User: The target, an RNA-binding protein or one domain of it, has this sequence: MKLLISGLPQSASLDEVKALVFRYSHADCRDIELVGAADEHPAALIAVKGANWTTLNTIRRRLHGMYWHRCRLSVQVLSFWDVSEAAEARRQTRTAVPGRV

The starting antibody Fv is: VH: EVQLVESGGGLVQPGGSLRLSCAASGFTVSKSVINWVRQAPGKGLEWVGEIISNGSFTTTHYAESVKGRFTISRDDSKNSLYLQMNSLKTEDTAVYYCARLGIPNVPGLGGDYYSSPWGQGTTVTVSS VL: DIVMTQTPLSLSVTPGQPASISCKSSQSLVFSEENTALNWVLQKPGQSPQRLIYELSNRDSGVPDRFSGSGSGTDFTLKISRVEAEDVGVYYCMQNLEGYTFGQGTKLEIK

Here is the predicted structure of the unmutated complex.
Amino acid sequence: MKLLISGLPQSASLDEVKALVFRYSHADCRDIELVGAADEHPAALIAVKGANWTTLNTIRRRLHGMYWHRCRLSVQVLSFWDVSEAAEARRQTRTAVPGRV
Amino acid sequence: EVQLVESGGGLVQPGGSLRLSCAASGFTVSKSVINWVRQAPGKGLEWVGEIISNGSFTTTHYAESVKGRFTISRDDSKNSLYLQMNSLKTEDTAVYYCARLGIPNVPGLGGDYYSSPWGQGTTVTVSS
Amino acid sequence: DIVMTQTPLSLSVTPGQPASISCKSSQSLVFSEENTALNWVLQKPGQSPQRLIYELSNRDSGVPDRFSGSGSGTDFTLKISRVEAEDVGVYYCMQNLEGYTFGQGTKLEIK
């Protein structure tokens, strides 16, 4: 299971996203991948060390809707089988919906 | 038990340098968010800086009043943090605390960051 | 920077009476639907500061029920339902959303 953080600023680095996640949740990002790095608002797909579904959902509630670097973030918990939905969420963030990223 | 202990305070002349230490016990500094806060005589609390540490990265942030003069570092072998203070000014005179002030961790991730320990403080006097 | 403004700066209370301390932030401290980055810190005479309240309304372990925190995104209140002698000290609000900022402090005294 993974977290998808959408609505990132185009200049965001992987280390900055790791720092964001750790600062506001103390979650350790084991694996992290930028999705749609060429997009205006890329996303990050993140595996969290030692987290189960309940813990990931609590992290989502902690981070979802926050402002970071003047961008409003959207956070989702994705199951093991949601790889195609992660790719679709990235495509949807490229179509820019006001107030949603 | 989770504890923080500051040391290294003293009297120093303007333009001088001093290094403060913060020894931690009950948790590891290499995976933590720890802050320095100061209090000038008879004044309120003022944030100085933070160090955010994870085994894969470390980053620091500073208040504008100390940026470029103060540096936070860590020594994992001693489970300690340092505040290196350079180009000291009389307005840097204060009691310096290390503390955990960050947003508490999410349950189920391990570690205990619910507590907000403060050290006892160490006094820095910058005077001619 | 997020500015934190406390009122009153000094408060004198008869033991057993309620006390209320207000804090305003220059911008919203709501960082998610369920979380507000507002804390209350007490420094008793001759002691190090200690956190009382985190995330708007949660009491730290060992903090008596007579302390309660509440507020909106920019306006916050610490209430003490019945002031006791050991409550004397300086109370600070603190934001930890973007950097860290303390209010000026409110000195609570017993009259």
């Amino acid at each position: 299971m993974k977290l998808l953080i959408s609505g990132l600023p185009q200049s965001a680095s992987l280390d900055e996203v790791k720092a964001l996640v750790f600062r506001y949740s103390h979650a350790d990002c084991r694996d992290i991948e930028l999705v749609g790095a060429a997009d205006e608002h890329p996303a990050a797909l993140i595996a969290v060390k030692g987290a189960n579904w309940t813990t990931l959902n609590t992290i989502r509630r902690r981070l979802h809707g926050m402002y970071w670097h003047r961008c409003r973030l959207s956070v989702q918990v994705l199951s093991f089988w949601d790889v195609s939905e992660a790719a679709e969420a990235r495509r949807q963030t490229r179509t820019a919906v006001p107030g949603r990223v | 038990e989770v504890q923080l202990v500051e040391s290294g305070g003293g009297l120093v002349q303007p333009g001088g340098s001093l290094r403060l230490s913060c020894a931690a016990s009950g948790f590891t500094v290499s995976k933590s968010v720890i802050n320095w806060v100061r209090q000038a005589p008879g004044k309120g609390l003022e944030w100085v800086g933070e160090i955010i540490s994870n085994g894969s990265f470390t980053t620091t942030h500073y208040a504008e009043s100390v940026k470029g003069r103060f540096t936070i570092s860590r020594d994992d072998s001693k489970n300690s943090l340092y505040l290196q203070m350079n180009s000291l000014k009389t307005e840097d005179t204060a009691v310096y605390y290390c503390a955990r002030l960050g947003i508490p961790n999410v349950p189920g991730l391990g570690g205990d960051y619910y507590s907000s320990p403060w050290g006892q403080g160490t006094t820095v006097t910058v005077s001619s | 920077d997020i500015v934190m403004t406390q009122t009153p700066l000094s408060l004198s209370v008869t033991p057993g009476q309620p006390a209320s301390i207000s804090c305003k932030s220059s911008q919203s401290l709501v960082f998610s639907e369920e979380n507000t980055a507002l804390n209350w810190v007490l420094q008793k005479p001759g002691q190090s500061p200690q956190r009382l309240i985190y995330e708007l309304s949660n009491r730290d372990s060992g903090v008596p029920d007579r302390f309660s925190g509440s507020g909106s995104g920019t306006d916050f209140t610490l209430k003490i339902s019945r002031v006791e002698a050991e409550d004397v000290g300086v109370y600070y609000c603190m934001q930890n959303l973007e950097g860290y900022t303390f209010g000026q402090g409110t000195k609570l005294e017993i009259k």

What is the site like?

Expert: It is largely helical. One target stretch runs from Asp15 to Arg30, with Ala19, Phe22 and Arg23 in a helix and His26 and Asp28 in a loop. Another helix presents Thr58, Ile59 and the basic run of Arg60, Arg61 and Arg62.

Every structure and binding outcome here is computed rather than measured. Binder residues carry VH or VL, the rest are the target's, and numbering is sequential along each chain. Each candidate is made from and compared with the template, the best design so far.

User: What does VH p.Asn54Gly + p.Gly55Ser do?

Expert: It brings a large predicted gain and becomes the template. The start cannot be placed reliably on the target, whereas this candidate docks with VH Ser55, in CDR-H2, hydrogen bonding to Asp28 and Arg30. VH Gly54 only grazes Asp28. The hydroxyl may suit that charged loop while glycine eases the turn, but neither swap is isolated.

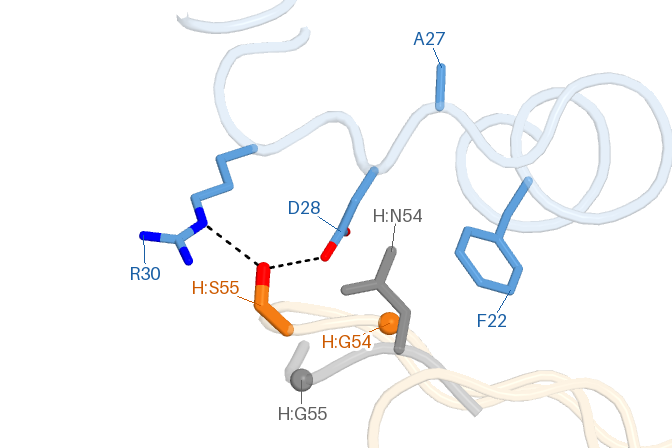
VH p.Asn54Gly + p.Gly55Ser, with old side chains gray, new ones orange, and target Phe22, Ala27, Asp28 and Arg30 blue. Throughout, dashed lines are the polar contacts of just the one model drawn; the text follows the consensus of the predictions, so the two can differ.

User: And VH p.Pro104Leu + p.Gly108Ala?

Expert: This candidate underperforms in silico, so the template stays. In CDR-H3, the backbone hydrogen bond from VH Pro104 to Arg62 disappears, as does the faint contact of VH Gly108 with Thr55. VH Val106 also loses its backbone bond to Ser25, suggesting a change in loop shape.

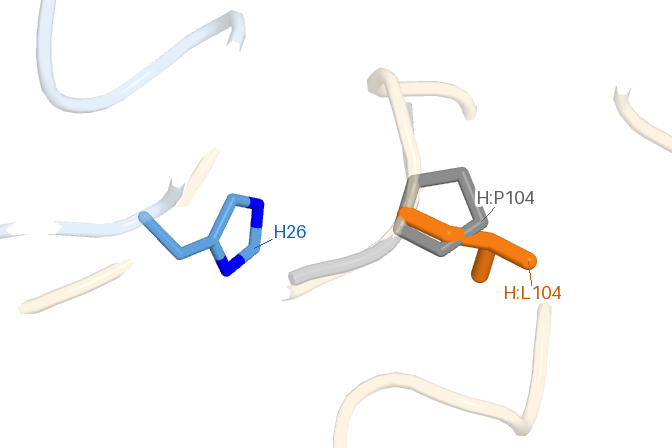
VH p.Pro104Leu beside target His26.

User: How does VL p.Ser32Gly fare?

Expert: It is predicted to improve binding and is carried forward. VL Ser32, in CDR-L1, rests against Arg62, while glycine bonds to it backbone to backbone, perhaps because the main chain can come closer. VL Glu33 gains a salt bridge to Arg60 and CDR-H3 adds contacts with Arg62, although VL Glu55 loses its bridge to Arg62 and VH Leu109 leaves Ile59.

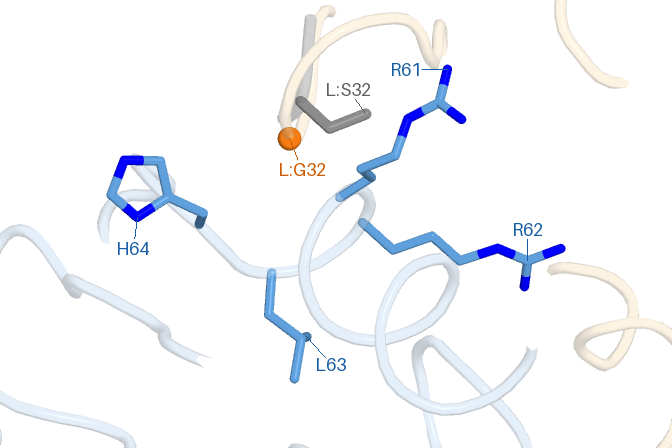
VL p.Ser32Gly with target Arg61, Arg62, Leu63 and His64.

User: What about VL p.Asn35Ile?

Expert: Predicted binding is about the same, and the swap is not kept. This CDR-L1 asparagine only brushes Arg61 and Arg62. Isoleucine lies more fully against Arg62, with no evident benefit.

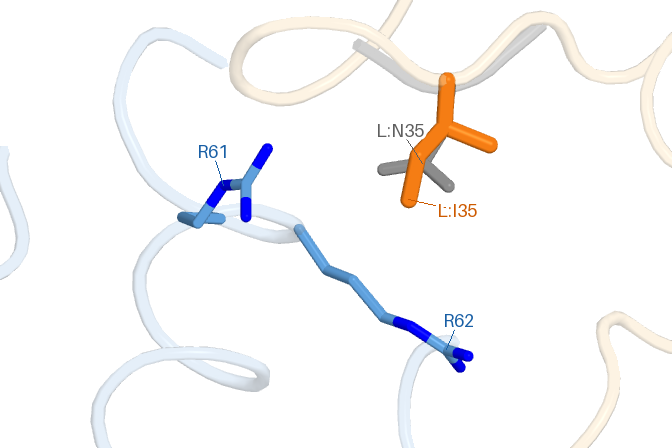
VL p.Asn35Ile near target Arg61 and Arg62.

User: What happens with VH p.Phe57Ser + VL p.Glu33Gln?

Expert: The candidate is expected to be a much weaker binder and is set aside. VH Phe57 covers Asp15, Lys18, Ala19 and Phe22, whereas serine reaches only Asp15, and VH Ile52 and VH Thr59 come away from Ala19. VL Gln33 keeps the backbone bond to Arg61 and picks up His64, but lacks glutamate's salt bridges to Arg60 and Arg61. Losing the ring, the charge or both could be responsible.

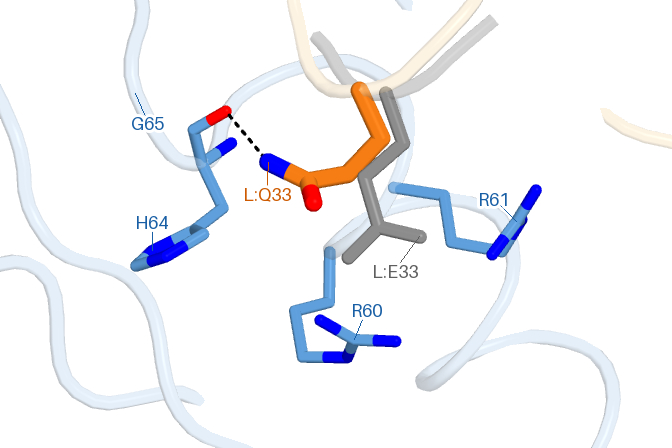
VL p.Glu33Gln with target Arg60, Arg61, His64 and Gly65.

User: And VL p.Gly32Gln?

Expert: It gives a predicted loss, so glycine stays. Glutamine leans on Arg61 and Arg62 but gives up the backbone bond to Arg62. Among other shifts, VL Glu33 loses its bridge to Arg60. Since serine also trails glycine, a side chain here probably hinders close approach.

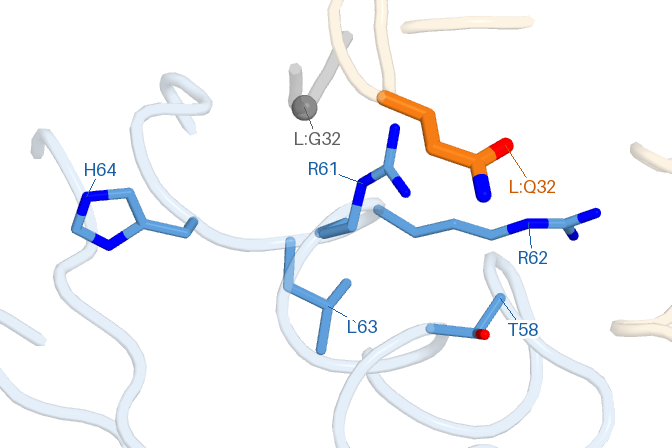
VL p.Gly32Gln among target Thr58, Arg61, Arg62 and His64.

User: What about the combination VL p.Gly32Gln + p.Glu33Trp?

Expert: It is predicted to impair binding and is dropped. Glutamine again trades the backbone bond for packing, and VL Trp33 finds no lasting contact where glutamate engages Arg60 and Arg61. A bulky neutral ring seems a poor substitute, but the glutamine swap is unfavorable alone, so tryptophan's share is unclear.

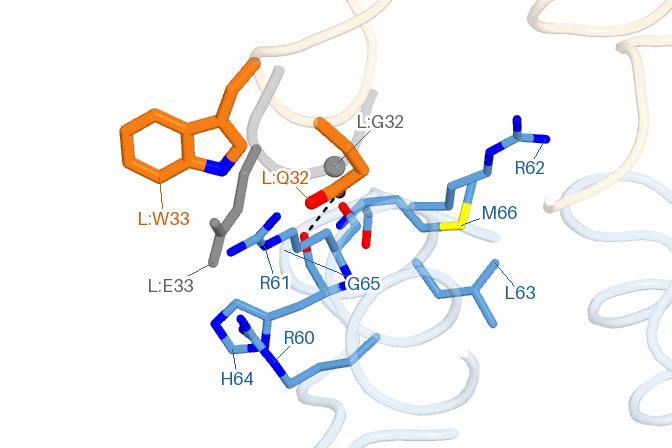
VL p.Gly32Gln + p.Glu33Trp along target Arg60 through Met66.

User: How does VH p.Ser55Lys + p.Thr59Met compare?

Expert: It comes out about level in silico, and the template stands. VH Lys55 loses serine's hydrogen bonds to Asp28 and Arg30, while VH Met59 extends threonine's contact with Ala19 to Asp15 and Glu16. The two effects may cancel, or both may be small.

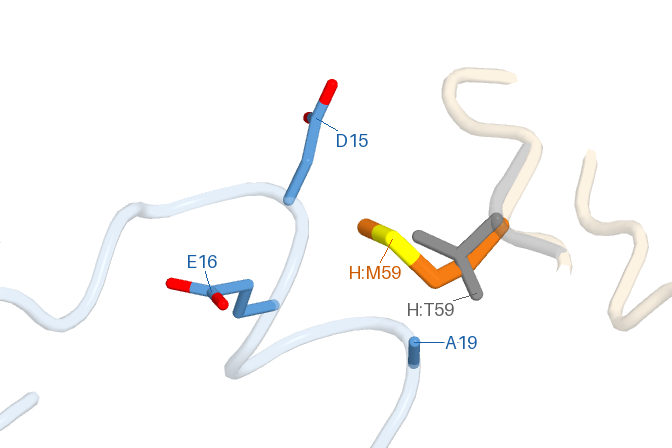
VH p.Thr59Met beside target Asp15, Glu16 and Ala19.

User: And VH p.Ile52Thr + VL p.Asn96Gln?

Expert: That is a large predicted loss, and neither swap is kept. In the template, VH Ile52 in CDR-H2 sits against Ala19, Phe22 and Arg23, and VL Asn96 in CDR-L3 makes a backbone hydrogen bond to Arg23. The candidate has no dependable docked structure. A smaller, polar threonine may cover that helix poorly, but glutamine could contribute too.

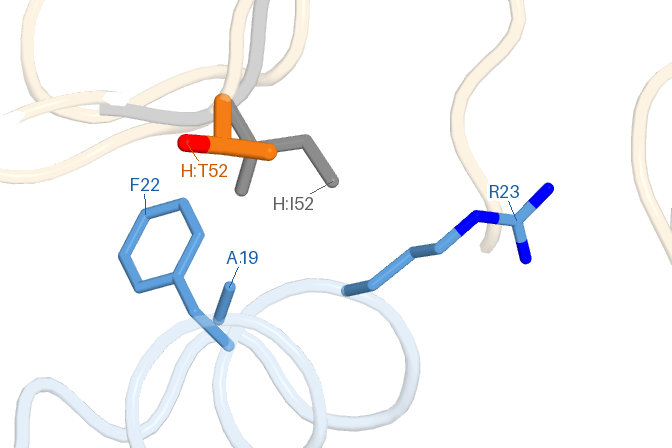
VH p.Ile52Thr laid onto the template's pose, with target Ala19, Phe22 and Arg23.

User: What does VH p.Pro104Lys + p.Asn105Pro do?

Expert: It outperforms the template in silico and replaces it. Both positions keep their backbone bonds to Arg62, and VH Pro105 meets His26 as asparagine does. VH Tyr114 takes over from VH Tyr113 against His26, and VL Phe31 leaves Tyr24. These contacts do not explain the gain, though moving the proline might favor the loop's bound shape.

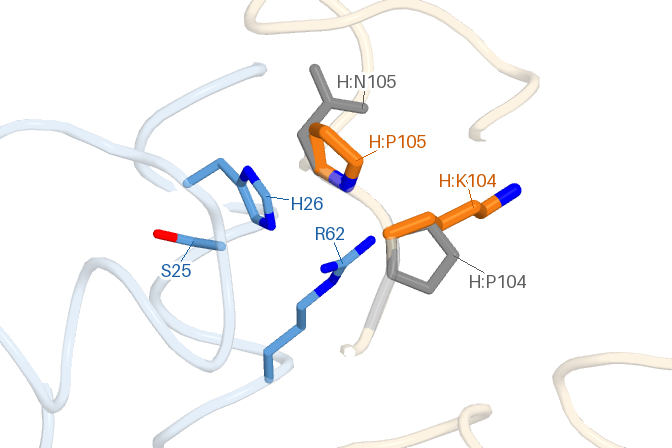
VH p.Pro104Lys + p.Asn105Pro with target Ser25, His26 and Arg62.

User: How about VL p.Asn96Ser?

Expert: Predicted binding is essentially unchanged, so asparagine remains. Serine preserves the bond to Arg23, plausibly because it comes from the backbone. Several VH residues close around Arg23, while VH Ile52 loses Phe22 and VH Ile103 loses Tyr24 and His26.

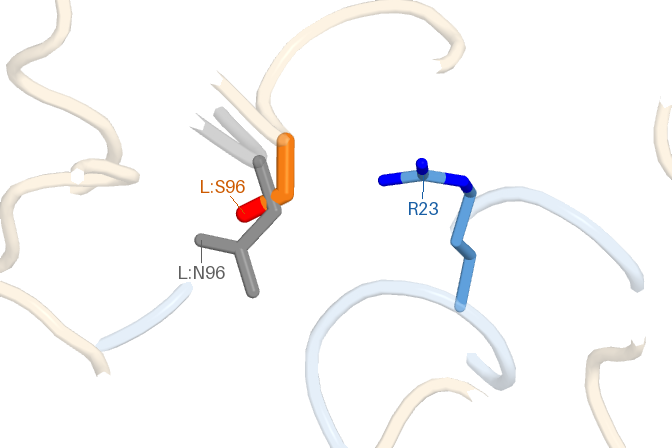
VL p.Asn96Ser beside target Arg23.

User: And VL p.Phe31Asp?

Expert: It is roughly neutral in silico and is not adopted. The CDR-L1 phenylalanine lies against Arg62 and Met66, whereas aspartate makes no persistent contact. VL Glu33 shifts a salt bridge from Arg60 to Arg62, and VL Glu34 loses its bridge to Arg61. The ring appears dispensable despite touching the target.

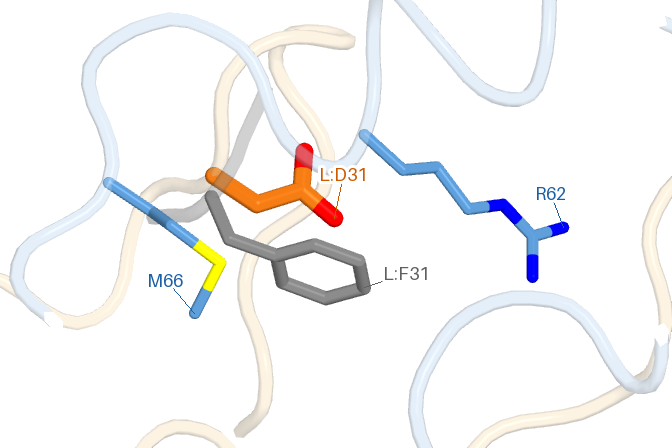
VL p.Phe31Asp near target Arg62 and Met66.

User: What comes of VH p.Gly54Ser + p.Val106Ile?

Expert: The candidate is expected to be a weaker binder, so the template holds. VH Ser54 turns a glancing contact with Asp28 into a hydrogen bond, and VH Ile106 keeps valine's contacts while adding Thr55. However, VH Ser56 loses its hydrogen bond to Lys18 and VH Phe57 leaves Asp15. Added bulk at either position may displace CDR-H2.

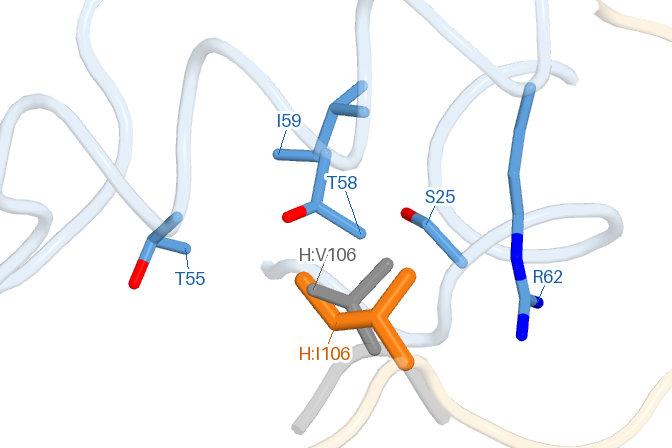
VH p.Val106Ile among target Ser25, Thr55, Thr58, Ile59 and Arg62.

User: What about VH p.Ser53Gly?

Expert: It underperforms in silico and is left out. Both residues merely skim Phe22, so the effect looks indirect. Some contacts form elsewhere, but VH Ser56 loses Lys18, VH Phe57 loses Asp15 and VL Asn96 loses its bond to Arg23. Glycine may loosen CDR-H2 here.

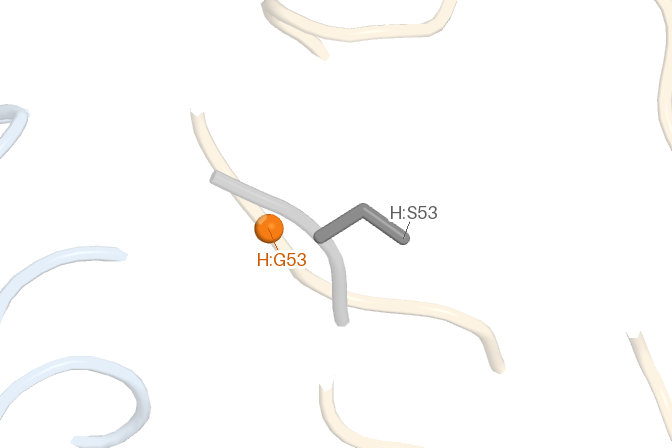
VH p.Ser53Gly, with no target residue near enough to be drawn.

User: And VH p.Lys31Asn + p.Val33Pro?

Expert: The pair is predicted to impair binding and is not kept. In CDR-H1, VH Lys31 rests on Phe22 and Asp28, while asparagine only grazes Phe22 and His26. VH Pro33 retains valine's contact with Phe22. Elsewhere, VH Ile52 leaves Ala19, and VL Asn96 and VL Gly99 lose their backbone bonds to Arg23, so the swaps may shift how both chains meet that helix.

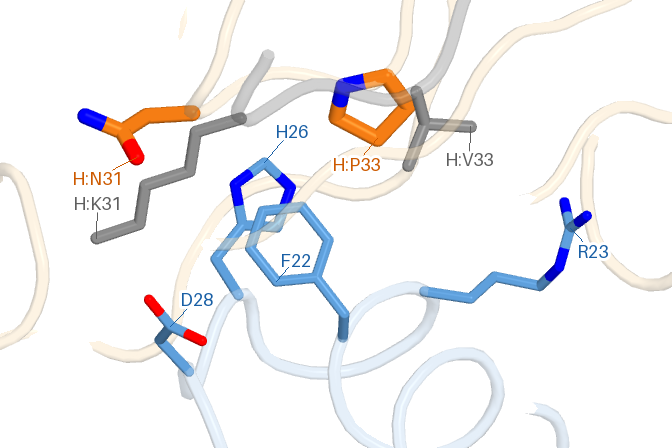
VH p.Lys31Asn + p.Val33Pro with target Phe22, Arg23, His26 and Asp28.

User: Which design ranks highest overall?

Expert: The one carrying VH p.Asn54Gly + p.Gly55Ser + p.Pro104Lys + p.Asn105Pro and VL p.Ser32Gly. It is expected to be a much stronger binder than the start, and its interface is modelled with confidence.

Its sequence is: VH: EVQLVESGGGLVQPGGSLRLSCAASGFTVSKSVINWVRQAPGKGLEWVGEIISGSSFTTTHYAESVKGRFTISRDDSKNSLYLQMNSLKTEDTAVYYCARLGIKPVPGLGGDYYSSPWGQGTTVTVSS VL: DIVMTQTPLSLSVTPGQPASISCKSSQSLVFGEENTALNWVLQKPGQSPQRLIYELSNRDSGVPDRFSGSGSGTDFTLKISRVEAEDVGVYYCMQNLEGYTFGQGTKLEIK

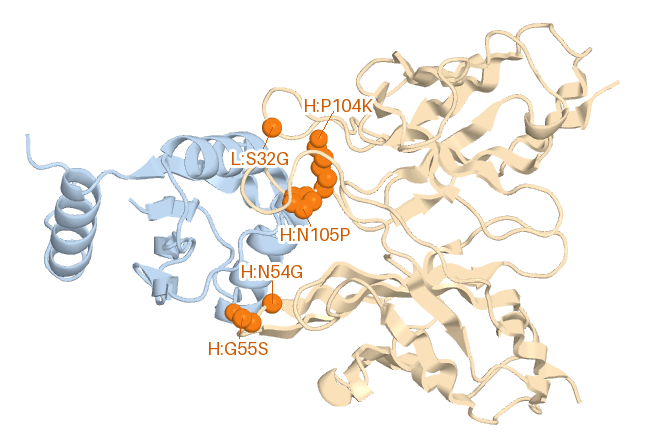
The whole final complex, with the target pale blue, the binder pale orange and side chains that differ from the start as orange spheres.

User: What does this target want from a binder?

Expert: The predictions favor hydrophobic cover over Ala19 and Phe22, supplied by aliphatic VH Ile52 and aromatic VH Phe57. They also favor acidic partners for the arginines, with VH Glu50 at Arg23, VL Glu33 at Arg60 and Arg61, and VL Glu34 at Arg61. Near Asp28, the preferred pair is VH Gly54 with a small, polar VH Ser55.

Much of the remaining modelled interface relies on backbone hydrogen bonds, from CDR-L3 to Arg23 and Tyr24 and from CDR-H3 to Ser25, His26 and Arg62. VH Lys104 with VH Pro105 suits the latter loop, while VH Val106 nestles against Thr58 and Ile59. Glycine ranks best at VL position 32, although its bond to Arg62 is not among the final design's contacts. VL positions 31, 35 and 96 each tolerate the single swap tried.

The predictions argue against a side chain at VL position 32 and against glycine at VH position 53. With less certainty, since the swaps come in pairs, they disfavor small polar residues at VH positions 52 and 57, removing the charge of VL Glu33, and the changes tried in CDR-H1. Extra local contact is no assurance of a predicted gain, especially when contacts elsewhere give way.